Mutations in a minibinder against a Pseudomonas DUF6957 domain-containing protein

Target sequence: MWLSETIKVGKVEAALVADLLSEHGLSLEGDGQPDDVIVETACANNQGQPFYVVRDWLLLDIMVPSDVEDDLKAMGLQPTVVFANTVVYDSKARGSRVGAIRSSFQRVLDDYTFESMHTRFVLAGPGMRKHVSLPALLALENA

Starting binder sequence: MIIFLLLAYFSDDPEEGYREFEELYERVIRYFEENPEYREKYGELFDELEKVFRKRAEKYRRR

Predicted starting complex, target first:
Amino acid sequence: MWLSETIKVGKVEAALVADLLSEHGLSLEGDGQPDDVIVETACANNQGQPFYVVRDWLLLDIMVPSDVEDDLKAMGLQPTVVFANTVVYDSKARGSRVGAIRSSFQRVLDDYTFESMHTRFVLAGPGMRKHVSLPALLALENA
Amino acid sequence: MIIFLLLAYFSDDPEEGYREFEELYERVIRYFEENPEYREKYGELFDELEKVFRKRAEKYRRR
């Protein structure tokens, strides 16, 4: 086992991601540039902070009770996460990697970059955005 | 209280998230005992989160 296990965006089973992507949602465009250009730019712009460049991504707005939403906003967060089925580049591995990934809660989403508290996700190519209830998400993960 | 479990569930490091859940477990149970309406609202969500955390713990112990 390598030290790469110490800092990860949550590992998500491919089946969960596939189920989420198979439902209807809002289609969005991501960064339309070639992958190598996106990666090169991301490396220049995100020095010192972990980042991913991802494809086949889904922004997931999680319907949470208002007290939870208020607590998140007080922490500078939103109840939104990103799932991605393809990791084009992982800054820690300095290359692509196999498997889907999931972020923690959104801090900022700007210019095709989803930023969690500690990690940035550059959204390459087209993706989707949809809403899900928290119980539904957990039911899918536990199925 | 539930916010801290959700932060652990969505943590950047799932193994760290499990450790956070273990540290919170007794506090959450006590909070439910002291706040029956909160337990009614969030008890089922807590049960589902516990299942997820235990599945994650097994993955990190075995392979």

All structures and binding effects described here are predicted by computation, and none has been measured.

1. The first candidate mutates the binder with L7Y and L45F, and is predicted to destabilize the complex severely. In the starting design, L7 in helix 1 lies against the target's M75 and F105, while L45 in helix 3 meets target L134. The candidate cannot be placed reliably on the target. Aromatic rings may be too bulky for these hydrophobic sites, though either mutation could be responsible. The starting design remains the incumbent, the best so far.

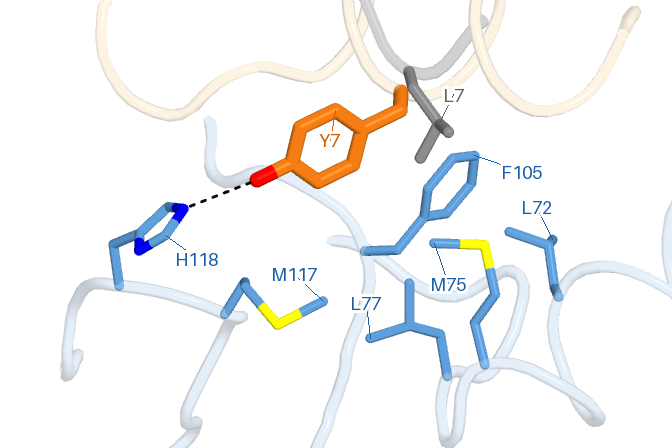
L7Y near target L72, M75 and F105, with the old side chain gray, the new one orange and target residues blue. In every panel, a dashed line is a polar contact in that particular model; the text follows the consensus of the predictions, so the two can differ.

2. D13M is expected to give a weaker binder and is dropped. Neither side chain at this loop position holds a target contact, but the binder shifts. Its E48 loses hydrogen bonds to target N142, its Y9 gains one, and its V52 moves from target E141 to N142. The effect seems indirect, perhaps through the loop's shape.

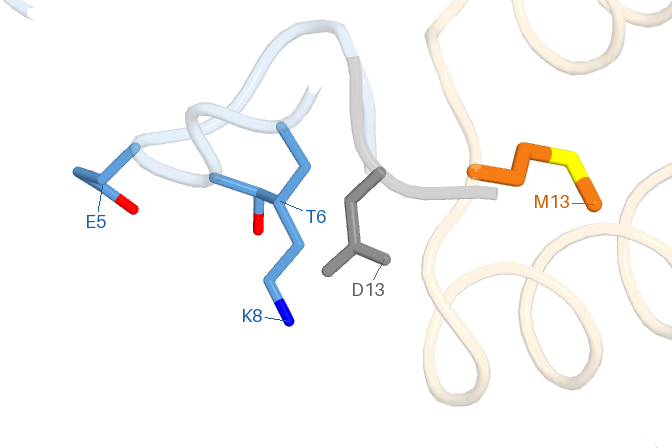
D13M with target E5, T6 and K8.

3. Y38M is predicted to be neutral, so the incumbent stays. The helix 3 tyrosine only grazes target D67, and methionine makes no lasting contact, so there appears to be little to lose.

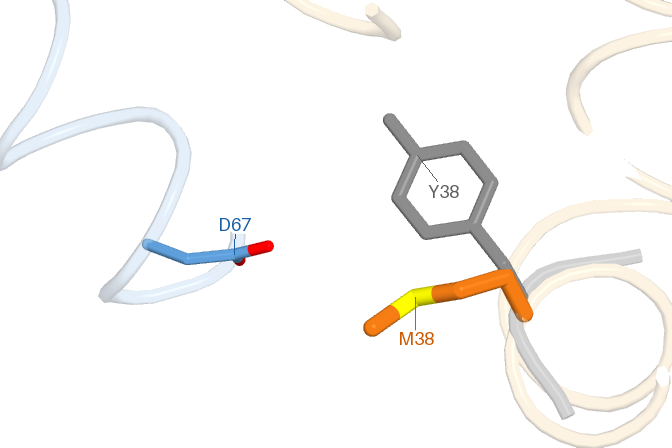
Y38M with target D67.

4. Together, L6I and Y60I are superior by the score and become the incumbent. In helix 1, isoleucine keeps the leucine's hydrophobic partners, target V68, F105 and L134. Near the end of helix 3, I60 reaches target W2, whereas the tyrosine had no regular partner. A better fit at position 6 or the added nonpolar contact could explain the gain, but the two are not separated.

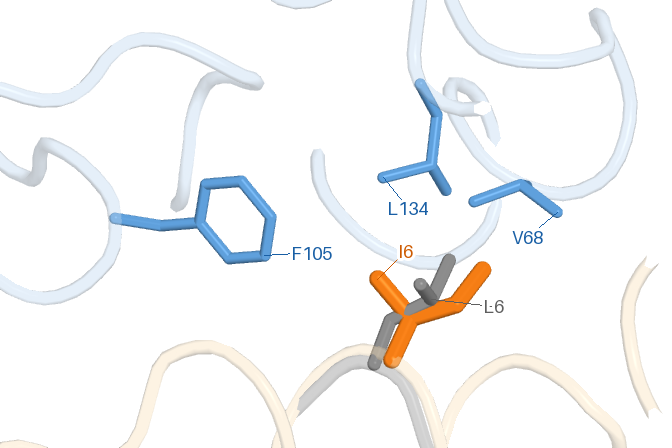
L6I among target V68, F105 and L134.

5. P14E with F21Y brings no predicted change and is set aside. Both positions lie in helix 2 and stay out of sustained contact with the target, before and after.

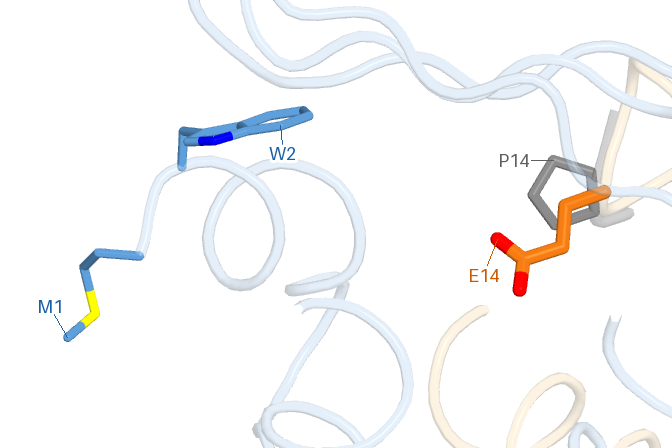
P14E with target M1 and W2.

6. Combining I6V and V52Y produces a predicted loss, and the incumbent holds. Valine, one carbon shorter, keeps target F105 and L134 but no longer reaches V68. In helix 3, Y52 still touches target E141 but lacks the backbone hydrogen bond that V52 made to target N142. Either loss could matter, and separating the like charges of binder R56 and target R102 apparently does not compensate.

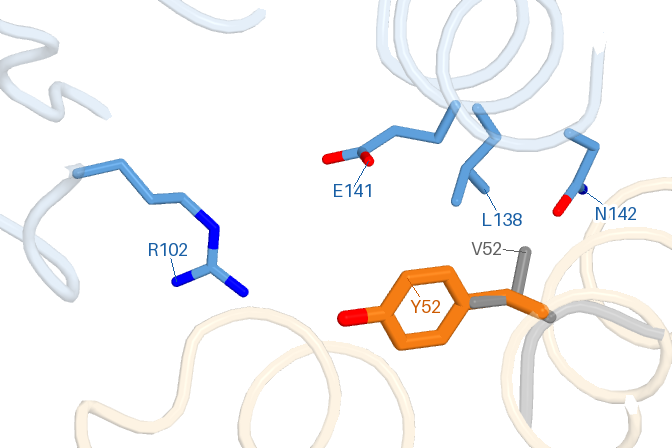
V52Y with target R102, L138, E141 and N142.

7. E48Q is predicted to be beneficial and is carried forward. The helix 3 glutamate touches target L138 and forms two kinds of hydrogen bond to N142. Glutamine keeps L138 and the backbone bond, gives up the other, and now leans against target P135 and bonds to its backbone. An amide can donate a hydrogen to a backbone carbonyl, as a carboxylate cannot, which may help in this design.

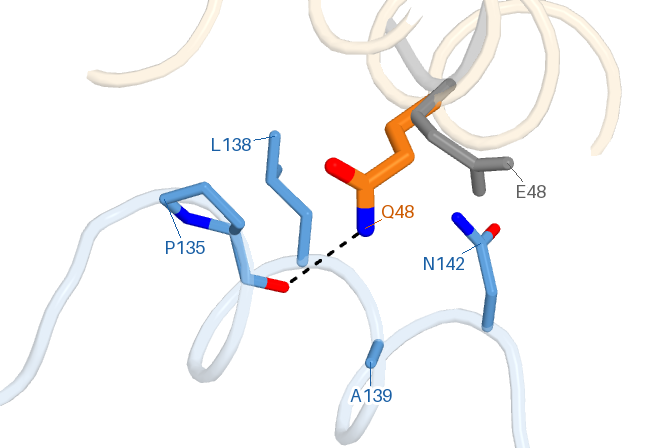
E48Q with target P135, L138 and N142.

8. The candidate with S11A and D12E is expected to be a stronger binder, and it takes over as incumbent. In the loop after helix 1, A11 preserves the serine's backbone hydrogen bond to target R102. D12 bonded only to target S104. E12 keeps those bonds, adds others to S116 and T119, and nestles against S103, S104 and F121. The extra methylene probably brings the carboxylate within reach of more hydroxyls, although alanine may also contribute.

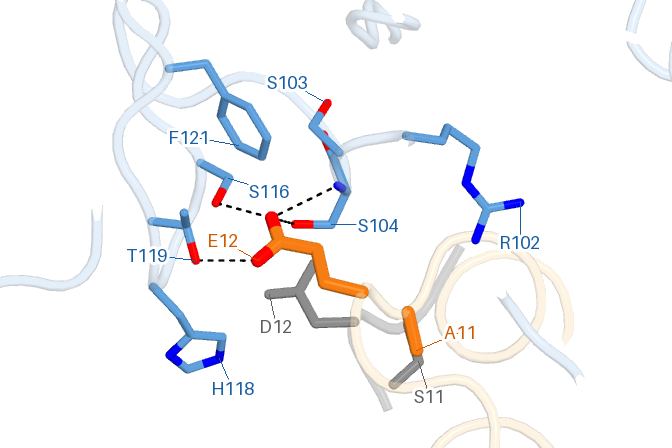
D12E and S11A with target R102, S104, S116 and T119.

9. K59E leaves the prediction essentially level and is not kept. Neither lysine nor glutamate has a stable target partner here, late in helix 3, which may be why reversing the charge matters so little.

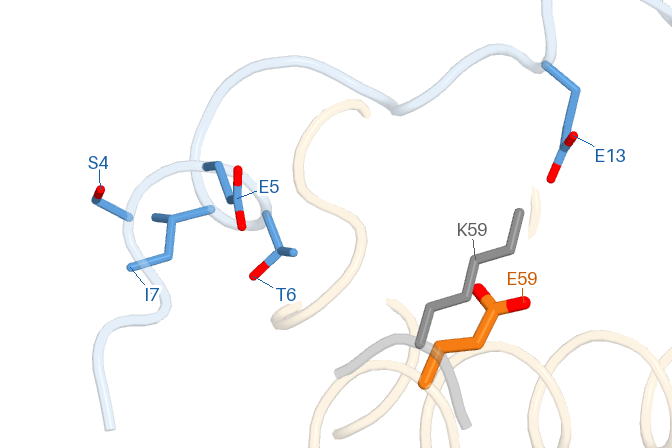
K59E with target S4, E5, T6, I7 and E13.

10. E12N and R62M together bring a large predicted loss and are rejected. The incumbent's E12 bonds to target S104, S116 and T119, whereas R62, near the binder's C-terminus, has no persistent contact. No dependable binding mode emerges for the candidate. Asparagine, shorter and uncharged, is the likelier cause because it would disturb that network, but it is not tested alone.

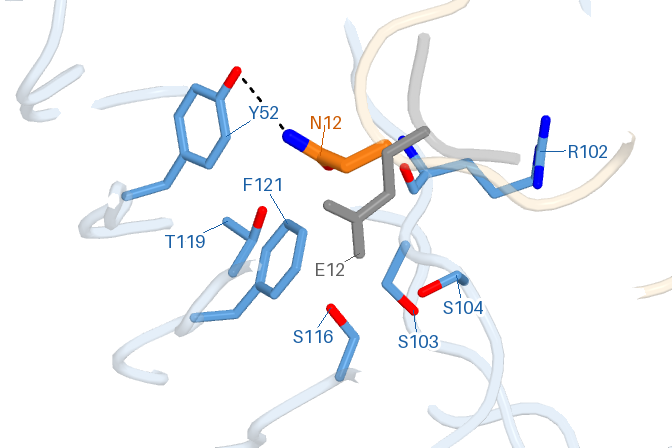
E12N with target S103, S104, S116 and T119.

11. I3V with Y42H is predicted to stabilize the complex, giving a new incumbent. In helix 1, V3 retains target D71 and L72 and adds V68. In helix 3, H42 keeps the tyrosine's contact with target P65 and its hydrogen bond to D67, though it no longer rests against D67. Binder L7 also gains target L72, and binder L45 gains target P65. Smaller side chains may let the helices settle closer, but neither mutation can be credited individually.

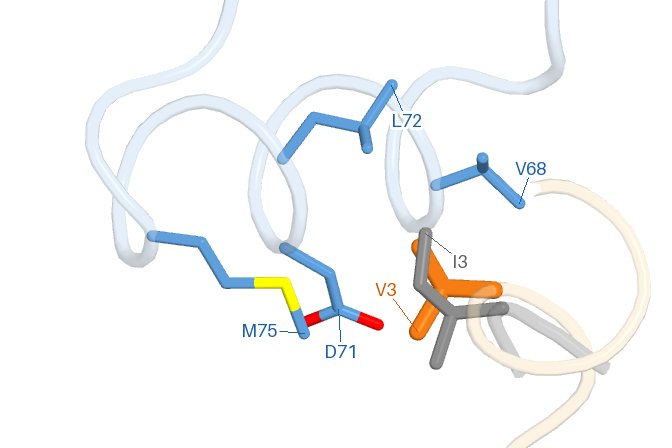
I3V with target V68, D71 and L72.

12. Pairing E26D with K59E is predicted to be neutral, and neither is adopted. Position 26 in helix 2 and position 59 in helix 3 have no consistent target contact with the old or the new side chains.

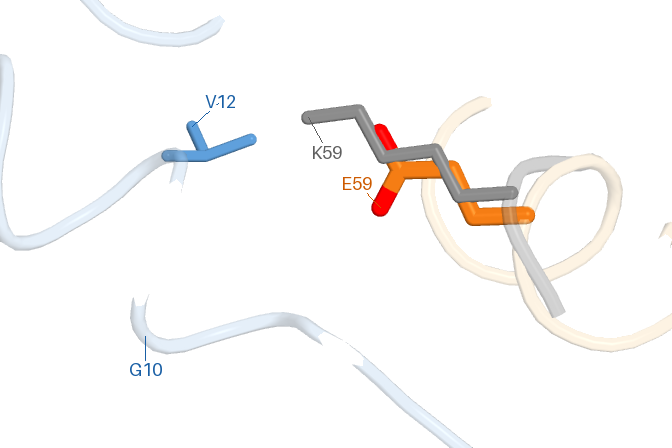
K59E with target G10 and V12.

13. F4Y plus K59E ties with the incumbent by the score and is passed over. In helix 1, tyrosine touches target M75 just as phenylalanine does. E59 now meets target K8, binder V3 reaches target M75, and binder P14 reaches target V9. These additional contacts bring no apparent benefit.

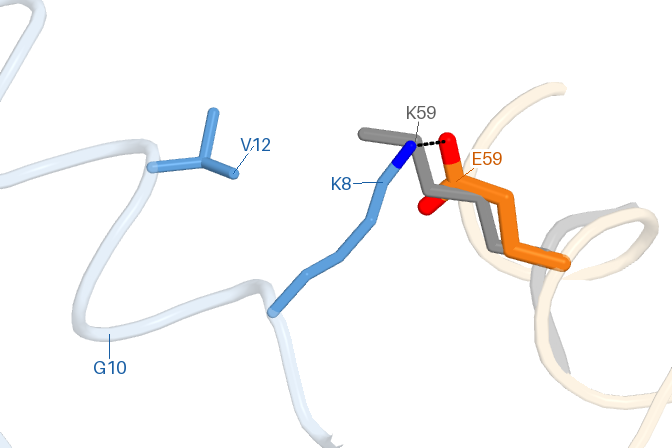
K59E with target K8, G10 and V12.

14. With Q48R and L49Y, the candidate is far inferior by the score and is discarded. Both helix 3 positions still touch target L138, but R48 loses the glutamine's contact with target P135 and its hydrogen bonds to P135 and N142. Further along, binder K51 and V52 lose target N142, and binder K55 loses its bond to the backbone of target A143. One or both larger side chains may pry this helix away from the target's C-terminal end.

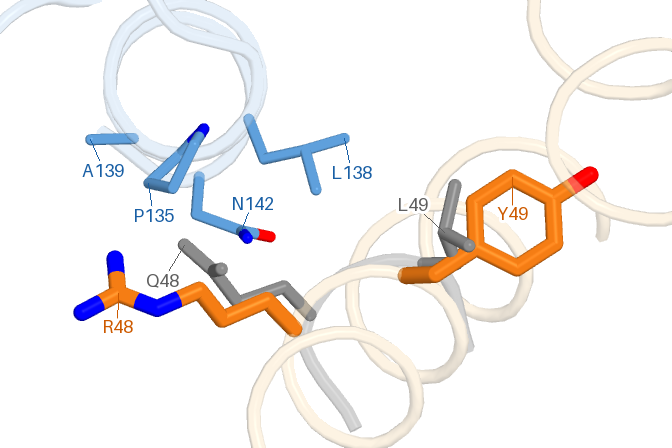
Q48R and L49Y with target P135, L138 and N142.

15. E44A with K59E is expected to bind about as well as the incumbent, which stays. Neither helix 3 position engages the target steadily, before or after. Binder K55 loses its hydrogen bond to the backbone of target A143, at no evident cost.

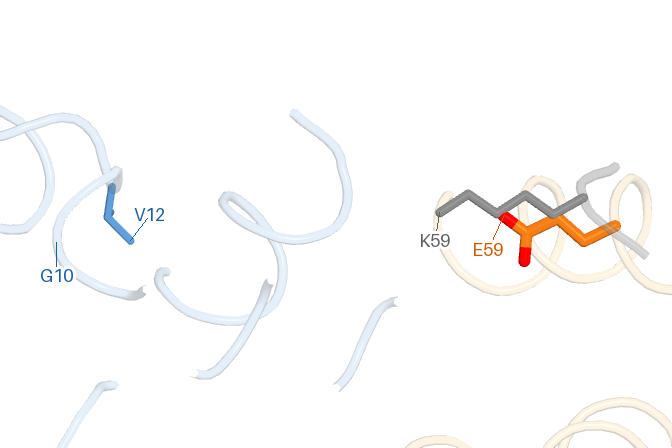
K59E with target G10 and V12.

16. R39K gives neither a predicted gain nor a loss and is left behind. This helix 3 position keeps its positive charge and stays clear of the target. The bond from binder K55 to target A143 disappears again, suggesting that it is dispensable.

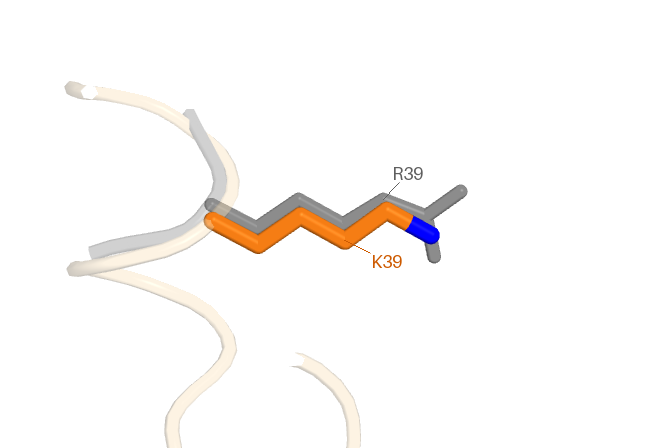
R39K, with no target residue close enough to draw.

17. Q48E restores the original glutamate and is predicted to be neutral, so Q48 stays. E48 gives up target P135, keeps L138 and regains the second hydrogen bond to N142. Binder Y9 trades its packing against target E141 for L134, binder L45 loses target P65, and binder K55 loses target A143. The contacts do not explain why glutamine was favored in candidate 7 but not here; its advantage may depend on the rest of the binder.

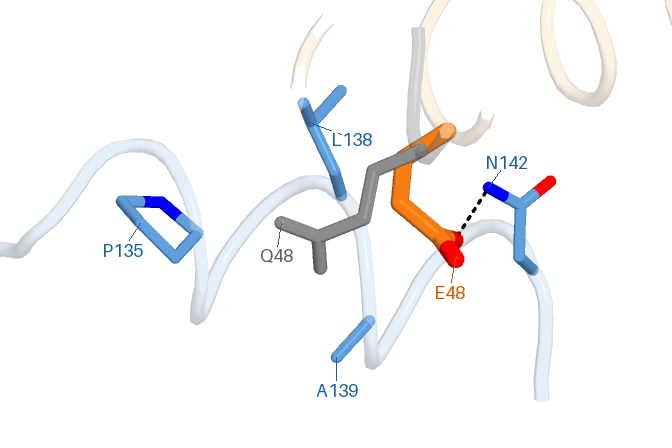
Q48E with target P135, L138 and N142.

The best design overall is candidate 11, carrying I3V, L6I, S11A, D12E, Y42H, E48Q and Y60I. It is far superior to the start by the score, and its interface is predicted with confidence.

Final binder sequence: MIVFLILAYFAEDPEEGYREFEELYERVIRYFEENPEYREKHGELFDQLEKVFRKRAEKIRRR

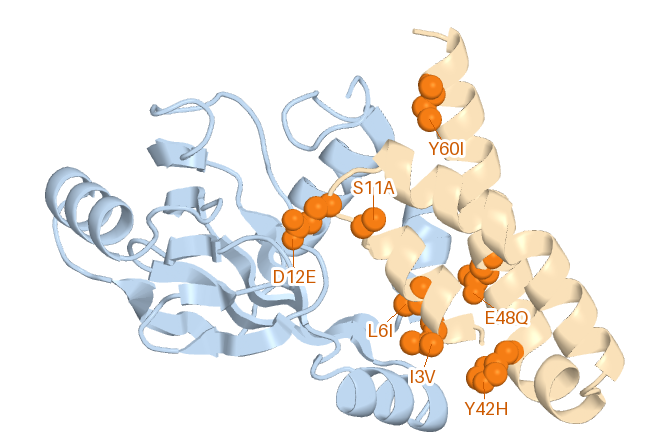
The whole final complex, with the target pale blue, the binder pale orange and the side chains that differ from the start as orange spheres.

The predictions favor a closely fitted hydrophobic core with polar anchors around it. In helix 1, binder V3, I6 and L7 cover the target patch of V68, L72, M75 and F105, while binder F10 sits among target I62, V81, F105, L134 and L137. Helix 3 adds L45 and L49 against target L134 and L138. Medium-sized aliphatic side chains appear to suit binder positions 6, 7, 45 and 49, and valine suits 3 and 52.

Among the polar anchors, the favored designs have glutamate at binder position 12, reaching target S104, S116 and T119, and glutamine or glutamate at 48, bonding to target N142. Binder K41 and H42 engage target D67, and binder Y9 and R56 engage target E141.

The predictions argue against aromatics at 7, 45, 49 or 52, valine at 6, asparagine at 12 and arginine at 48, with the caveat that each was tried only alongside another mutation. Methionine at 13 is unfavorable on its own, despite making no steady contact. The mutations tried in helix 2 and at positions 4, 38, 39, 44 and 59 offer no predicted gain.